# Mutations at a nanobody interface with a Rhodospirillales response regulator

Target, a putative two-component response regulator protein from Rhodospirillales: MKRESTGRRVLVIEDEMMVAMGLEMALEDAGYDVVGPFGRLDQALDAACNERMDVALLDVNVRGEDIFPVADILAARGIPYVFLTGYGRDILPARFGSGRILSKPFQAIQLVAAVRELTA

Starting binder, a 121-residue nanobody (VHH): EVQLVESGGGLVQPGGSLRLSCAASGSGFSIATLAWYRQAPGKGRELVAGIDSDGDAEYADSVKGRFTISRDNAKNTLYLQMNSLRPEDTAVYYCAFRRADRRPRRYLKYWGQGTLVTVSS

The predicted pose of the binder on its target:
Amino acid sequence: MKRESTGRRVLVIEDEMMVAMGLEMALEDAGYDVVGPFGRLDQALDAACNERMDVALLDVNVRGEDIFPVADILAARGIPYVFLTGYGRDILPARFGSGRILSKPFQAIQLVAAVRELTA
Amino acid sequence: EVQLVESGGGLVQPGGSLRLSCAASGSGFSIATLAWYRQAPGKGRELVAGIDSDGDAEYADSVKGRFTISRDNAKNTLYLQMNSLRPEDTAVYYCAFRRADRRPRRYLKYWGQGTLVTVSS
Repeated sequence: MKRESTGRRVLVIEDEMMVAMGLEMALEDAGYDVVGPFGRLDQALDAACNERMDVALLDVNVRGEDIFPVADILAARGIPYVFLTGYGRDILPARFGSGRILSKPFQAIQLVAAVRELTA
Repeated sequence: EVQLVESGGGLVQPGGSLRLSCAASGSGFSIATLAWYRQAPGKGRELVAGIDSDGDAEYADSVKGRFTISRDNAKNTLYLQMNSLRPEDTAVYYCAFRRADRRPRRYLKYWGQGTLVTVSS
């Protein structure tokens, strides 16, 4: 059953294919349009520079590379984002110390709630 | 425009096997990420297996070791081999095709109509 669109676009950066597709499904079911999912840092950098989005979900580590340059671009654009991490806040550079995180493993309902809070 | 047609569903006894096919028309199959989803009666749709353009496959825990996803780019066809079927595998199975076009920039997702798999004694 198709859910009514919110008109909001969500960037998803996640390198594990089943996780990425699961995130996509949960967001679409909640009425969001997904930008991506992308699983490589070069794709993430290109999207952060060139795509319209209202919020971003950023896996902290993408194929062994840190996502932080992408987060810097989004911050400069004024786009809110959430880090997806299994390591808690301790791995974030100081400039992201108050940044929002969602600890892995997380449920789809937690993900959707975080997105709704940031797009309200 | 891409059209997807699933086939191969049917009635099978527990422990049996089925092979699902998904024929794609249109362009971009070889660069697409392909997946099988399923939806049991009264339940939400769930991701079963995915396969990327490099042929790397991933599976839901509930089907690992029993199901095998594969793709044949020459025939524009996605497959799901289902072995050791259980009653909980009963569902409508859908193939999905996802492609990100760069010129113009588009994130395209297409679904098939579904094929019913029933596993019953």

The site comprised a helical patch on the target (Met17, Met18, Met21, Glu24, Met25, Glu28), an adjacent strand and loop (Asp33 to Phe38), and nearby acidic residues such as Glu51. Initially, the binder's framework, CDR1 and CDR2 covered the methionines, while CDR3 reached the loop and the acids. Numbering is sequential along each chain.

All structures and changes in binding described here were computed, not measured. Each trial mutated the best design so far, called the baseline.

## CDR3 and the acidic residues

After Arg105His and Lys109Arg in trial 1, the binder was predicted to bind about as before. The pose shifted, and His105 replaced the arginine's salt bridges to target Asp46 and Glu51 with packing on these residues and Phe38, plus a hydrogen bond to Asp46. Arg109 preserved the lysine's salt bridges to target Glu24 and Glu28. Neither mutation was kept.

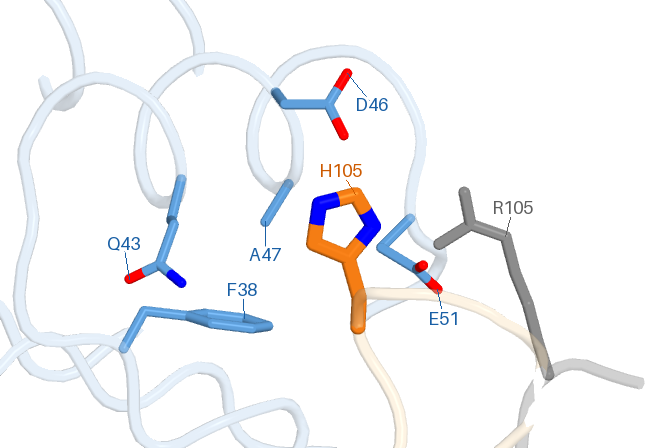
Arg105His near target Phe38, Asp46 and Glu51, with the old binder laid onto the new pose (old side chain gray, new orange, target residues blue). Each close-up shows one of several predicted models, with close polar atoms joined by dashes; the text follows the consensus of the predictions, so the two can differ.

With Arg105Ala in trial 2, binding was expected to be better. Ala105 gave up the salt bridges but lay against target Phe38 and Glu51, and its backbone hydrogen-bonded to that of Gly36. Binder Arg103 now paired with Glu51, and Tyr107 met Pro37. The small side chain may have let CDR3 settle closer to the target. This design became the baseline.

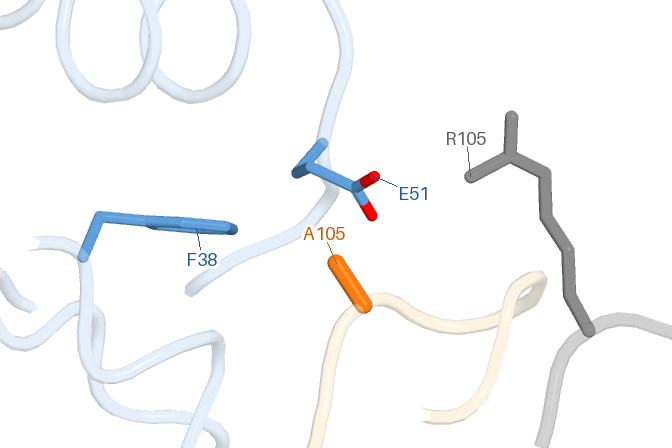
Arg105Ala with target Phe38 and Glu51, the old binder laid onto the new pose.

In trial 3, the Lys109Tyr mutation compromised predicted affinity and was discarded. Tyrosine still touched target Glu24 and hydrogen-bonded to it, but the salt bridges to Glu24 and Glu28 disappeared. Since arginine had maintained them, this position appeared to need a positive charge.

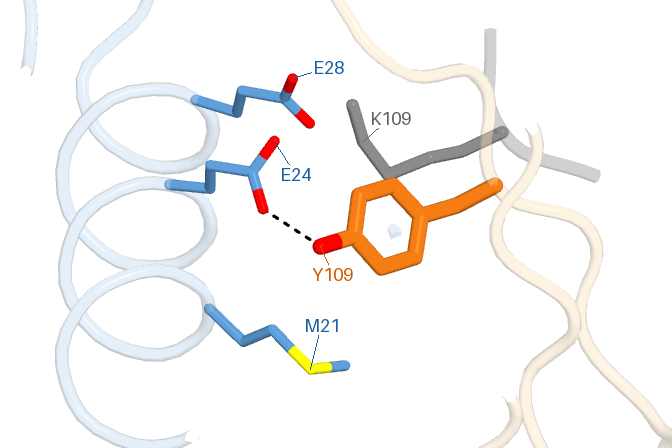
Lys109Tyr with target Met21, Glu24 and Glu28.

Following Pro104Glu and Arg106Leu in trial 4, the target was predicted to be bound less well than by the baseline. Both original residues had only grazed the target. Leu106 gained contact with target Val35, but binder Arg98 lost Met21, Arg103 lost its salt bridge to Glu51, and Tyr107 lost Pro37. Making the loop less positive may have suited this acidic surface poorly. The pair was dropped.

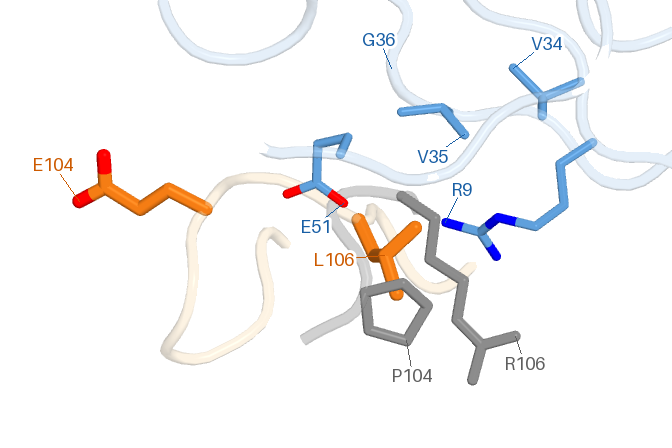
Pro104Glu and Arg106Leu with target Arg9, Val34, Val35, Gly36 and Glu51.

The predicted effect of Arg103His in trial 5 was to weaken binding. Histidine, shorter and mostly uncharged, only brushed target Glu51, where arginine had formed a salt bridge. That loss probably explained the result, and Arg103 stayed.

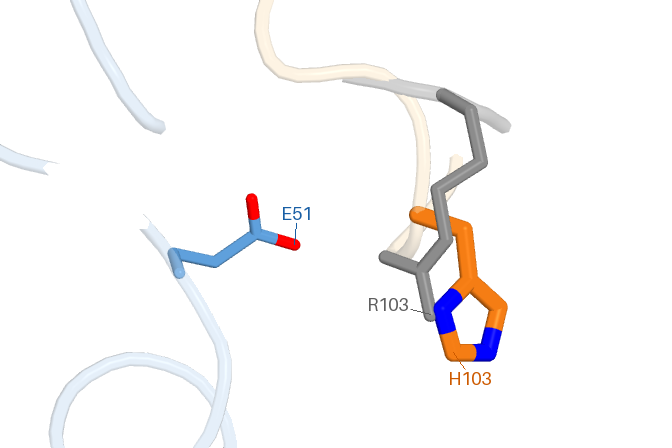
Arg103His with target Glu51.

## CDR2 and the methionine patch

Against the baseline, Glu58Gln in trial 6 was predicted to be equivalent and was not adopted. Like glutamate, glutamine rested on target Met17 and Met18 and hydrogen-bonded to the Met18 backbone. Shape and hydrogen bonding therefore seemed to matter more here than negative charge.

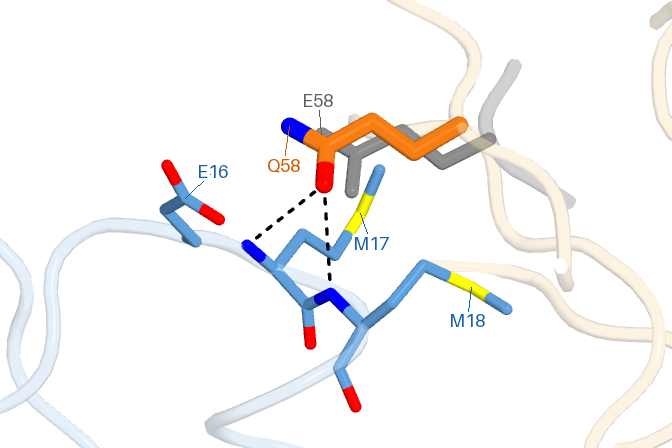
Glu58Gln with target Glu16, Met17 and Met18.

After Glu58Lys and Arg106Pro in trial 7, the binder was predicted to bind more loosely. Lys58, whose side chain cannot accept a hydrogen bond, kept its packing on target Met18 but lost the backbone bond and the Met17 contact. Pro106 made no lasting contact, and neighboring Tyr107 left target Gly36 and Pro37. Binder Thr33 and Ala35 gained methionine contacts, apparently without compensating. Either mutation could have been responsible, and neither was retained.

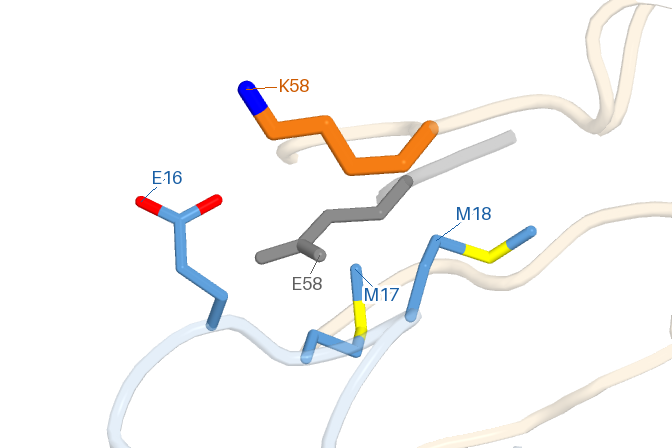
Glu58Lys with target Glu16, Met17 and Met18.

## The interface rim around Phe38 and Met17

With Gly55Ser, Ala100Phe and Asp101Asn in trial 8, binding was expected to be stronger. Positions 55 and 101 stayed clear of the target, whereas Phe100 reached target Phe38, which alanine had not. This aromatic packing was a plausible source of the gain, although it was not tested alone. The Arg103 salt bridge to target Glu51 was lost, so it was evidently not indispensable. All three mutations entered the baseline.

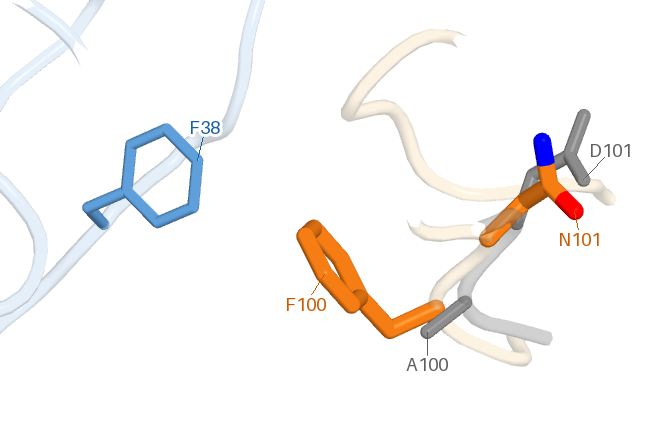
Ala100Phe and Asp101Asn with target Phe38.

In trial 9, the Asp56Asn and Phe100Gly mutations reduced predicted affinity and were discarded. CDR2 position 56 skimmed target Met17 both before and after, while glycine at 100 removed the contact with Phe38. The missing ring was thus the more likely cause.

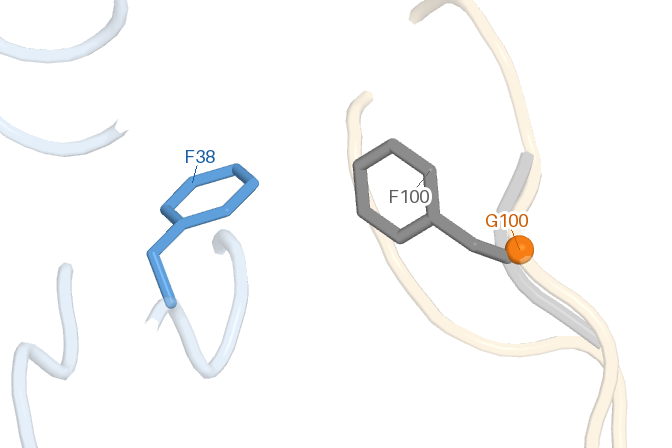
Phe100Gly with target Phe38.

Following Asp56Ser and Ala57Ser in trial 10, the target was expected to be bound about as well as by the baseline, which remained unchanged. Both positions stayed at the fringe of target Met17, where small polar substitutions apparently had little to gain or lose.

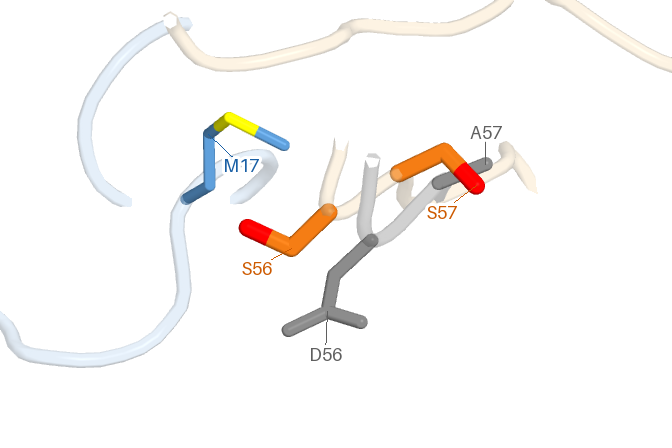
Asp56Ser and Ala57Ser with target Met17.

The predicted effect of Ile51Leu, Tyr59Arg and Pro104Gly in trial 11 was to weaken binding greatly. CDR2 positions 51 and 59 kept their marginal contacts with target Met17 and Met18, respectively, and position 104 lost only a faint contact with Arg9. These contacts did not explain so large a decline. The set was rejected.

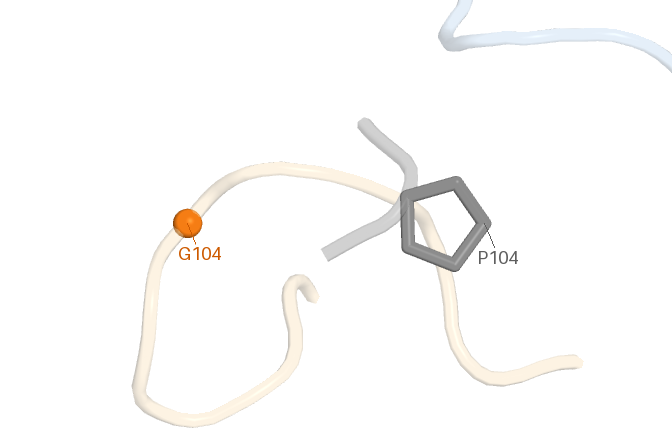
Pro104Gly, with the old binder laid onto the new pose and no target residue close enough to be drawn.

Against the baseline, Arg98Lys, Pro104Gln and Arg106Tyr in trial 12 gave far weaker predicted binding and were also rejected. In CDR3, Lys98 retained the salt bridge to target Glu24 but lost the arginine's packing on Met21. Gln104 gained a backbone hydrogen bond to target Arg9, and Tyr106 made only glancing contacts. Arginine's broad, flat end may have covered Met21 better than lysine could, but the three effects were not separated.

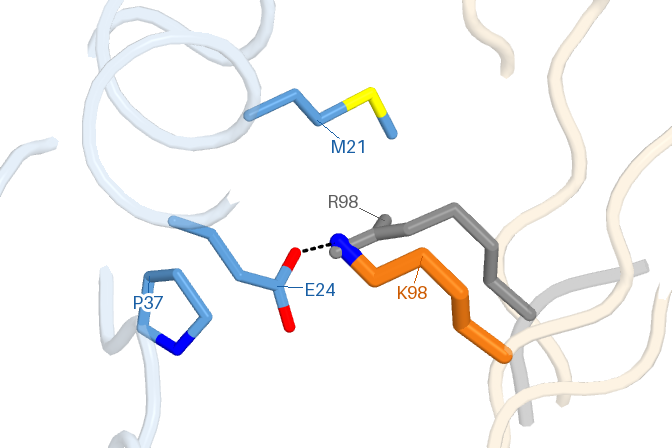
Arg98Lys with target Met21, Glu24 and Pro37.

After Asp52Trp in trial 13, the binder was predicted to bind much more loosely. Aspartate had scarcely reached target Met17, whereas tryptophan pressed against Met17, Gly39 and Arg63, and the pose shifted. Binder Asp54 gained a salt bridge to Arg63, but framework Tyr37 and Arg45 left target Met25, and Glu58 lost its packing on Met18. The bulky ring seemed to pry the binder off part of the methionine patch, and Asp52 was retained.

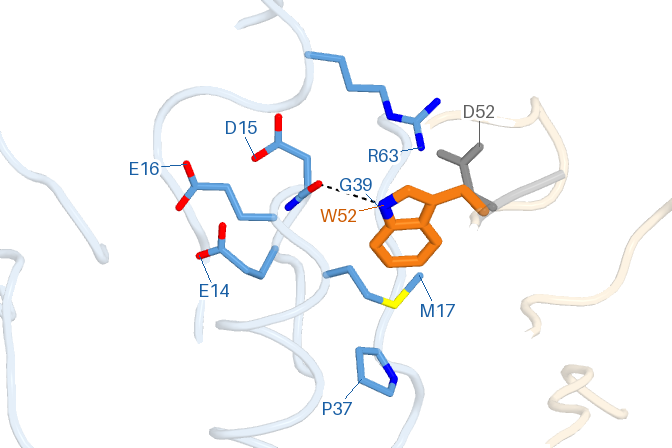
Asp52Trp with target Met17, Gly39, Arg63 and their neighbors, the old binder laid onto the new pose.

With Asp56His and Phe100Tyr in trial 14, binding was expected to be comparable. Tyr100 preserved the packing on target Phe38, suggesting that either aromatic ring could serve. His56 remained peripheral to Met17, and binder Arg45 lost contact with Met25 at no evident cost. The baseline was kept.

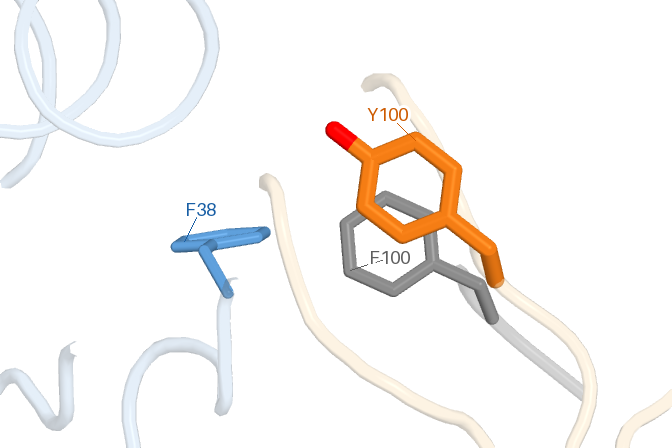
Phe100Tyr with target Phe38.

## CDR1, CDR3 and the target's strand and loop

In trial 15, the Thr33Ile and Pro104Leu mutations boosted predicted affinity and were both carried forward. Like threonine, Ile33 only lightly touched target Met17 and Met21, and Leu104 had no persistent contact. However, binder Arg106 formed a new salt bridge with target Asp33. Removing proline may have freed CDR3 to make it, but other replacements at 104 had not produced it, and neither mutation was tested alone.

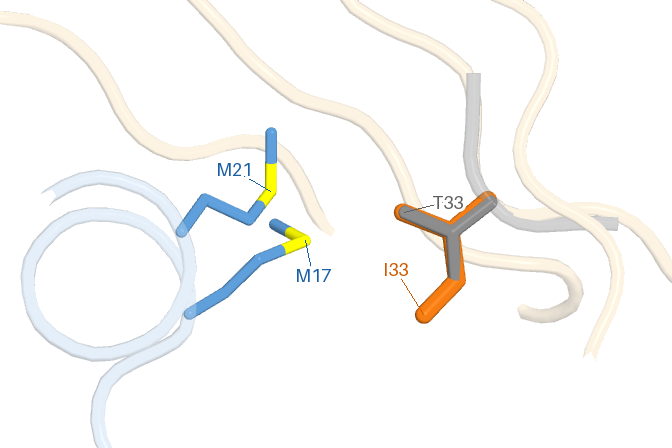
Thr33Ile with target Met17 and Met21.

Following Tyr107Leu in trial 16, the target was predicted to be bound far less well than by the baseline. Tyrosine had lain against target Gly36 and Pro37, which leucine hardly reached. Binder Ala105 lost its backbone bond to Gly36 and its contact with Glu51, and Arg106 lost Asp33, although Ile33 and Ala35 gained methionine contacts. The flat ring appeared to anchor this stretch of CDR3, and Tyr107 stayed.

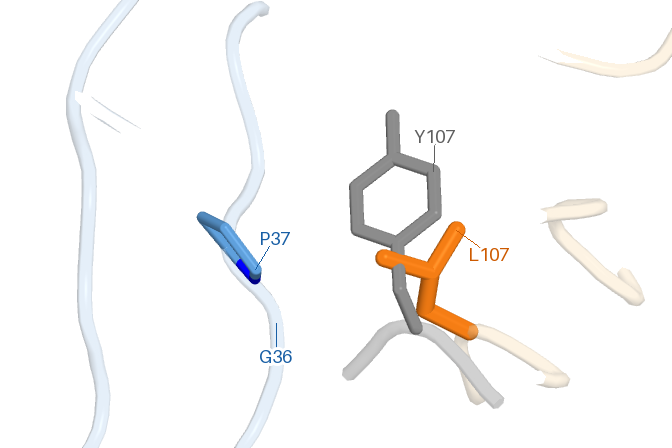
Tyr107Leu with target Gly36 and Pro37, the old binder laid onto the new pose.

## The resulting design

The best design came from trial 15 and carried Thr33Ile, Gly55Ser, Ala100Phe, Asp101Asn, Pro104Leu and Arg105Ala. It was predicted to bind far better than the starting binder, with a confidently modelled interface.

Final sequence: EVQLVESGGGLVQPGGSLRLSCAASGSGFSIAILAWYRQAPGKGRELVAGIDSDSDAEYADSVKGRFTISRDNAKNTLYLQMNSLRPEDTAVYYCAFRRFNRRLARYLKYWGQGTLVTVSS

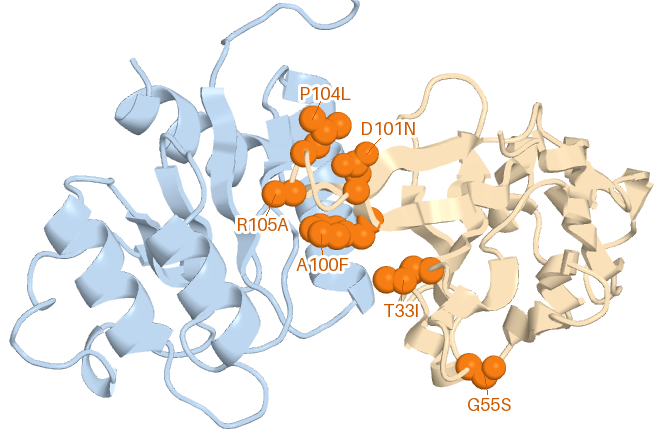
The final complex, with the target in pale blue, the binder in pale orange and side chains that differ from the start as orange spheres.

## What the predictions favored

The models favored hydrophobic cover for the methionines, with binder Tyr37 on target Met25 and Leu47 on Met18 and Met21, although neither binder position was varied. Glutamate or glutamine suited position 58, where it hydrogen-bonded to the target backbone. The target's Gly36 to Phe38 loop favored an aromatic ring at binder position 100, tyrosine at 107, and a small residue at 105 that allowed backbone pairing. Its acids favored positive partners: binder Arg98 for Glu24, Arg106 for Asp33, and lysine or arginine at 109 for Glu24 and Glu28.

The predictions argued against bulk at binder position 52, leucine at 107, and loss of the ring at 100 or the charge at 109. Added contacts did not help when they came with a shift off the methionine patch or with CDR3 losing its hold on the target's loop.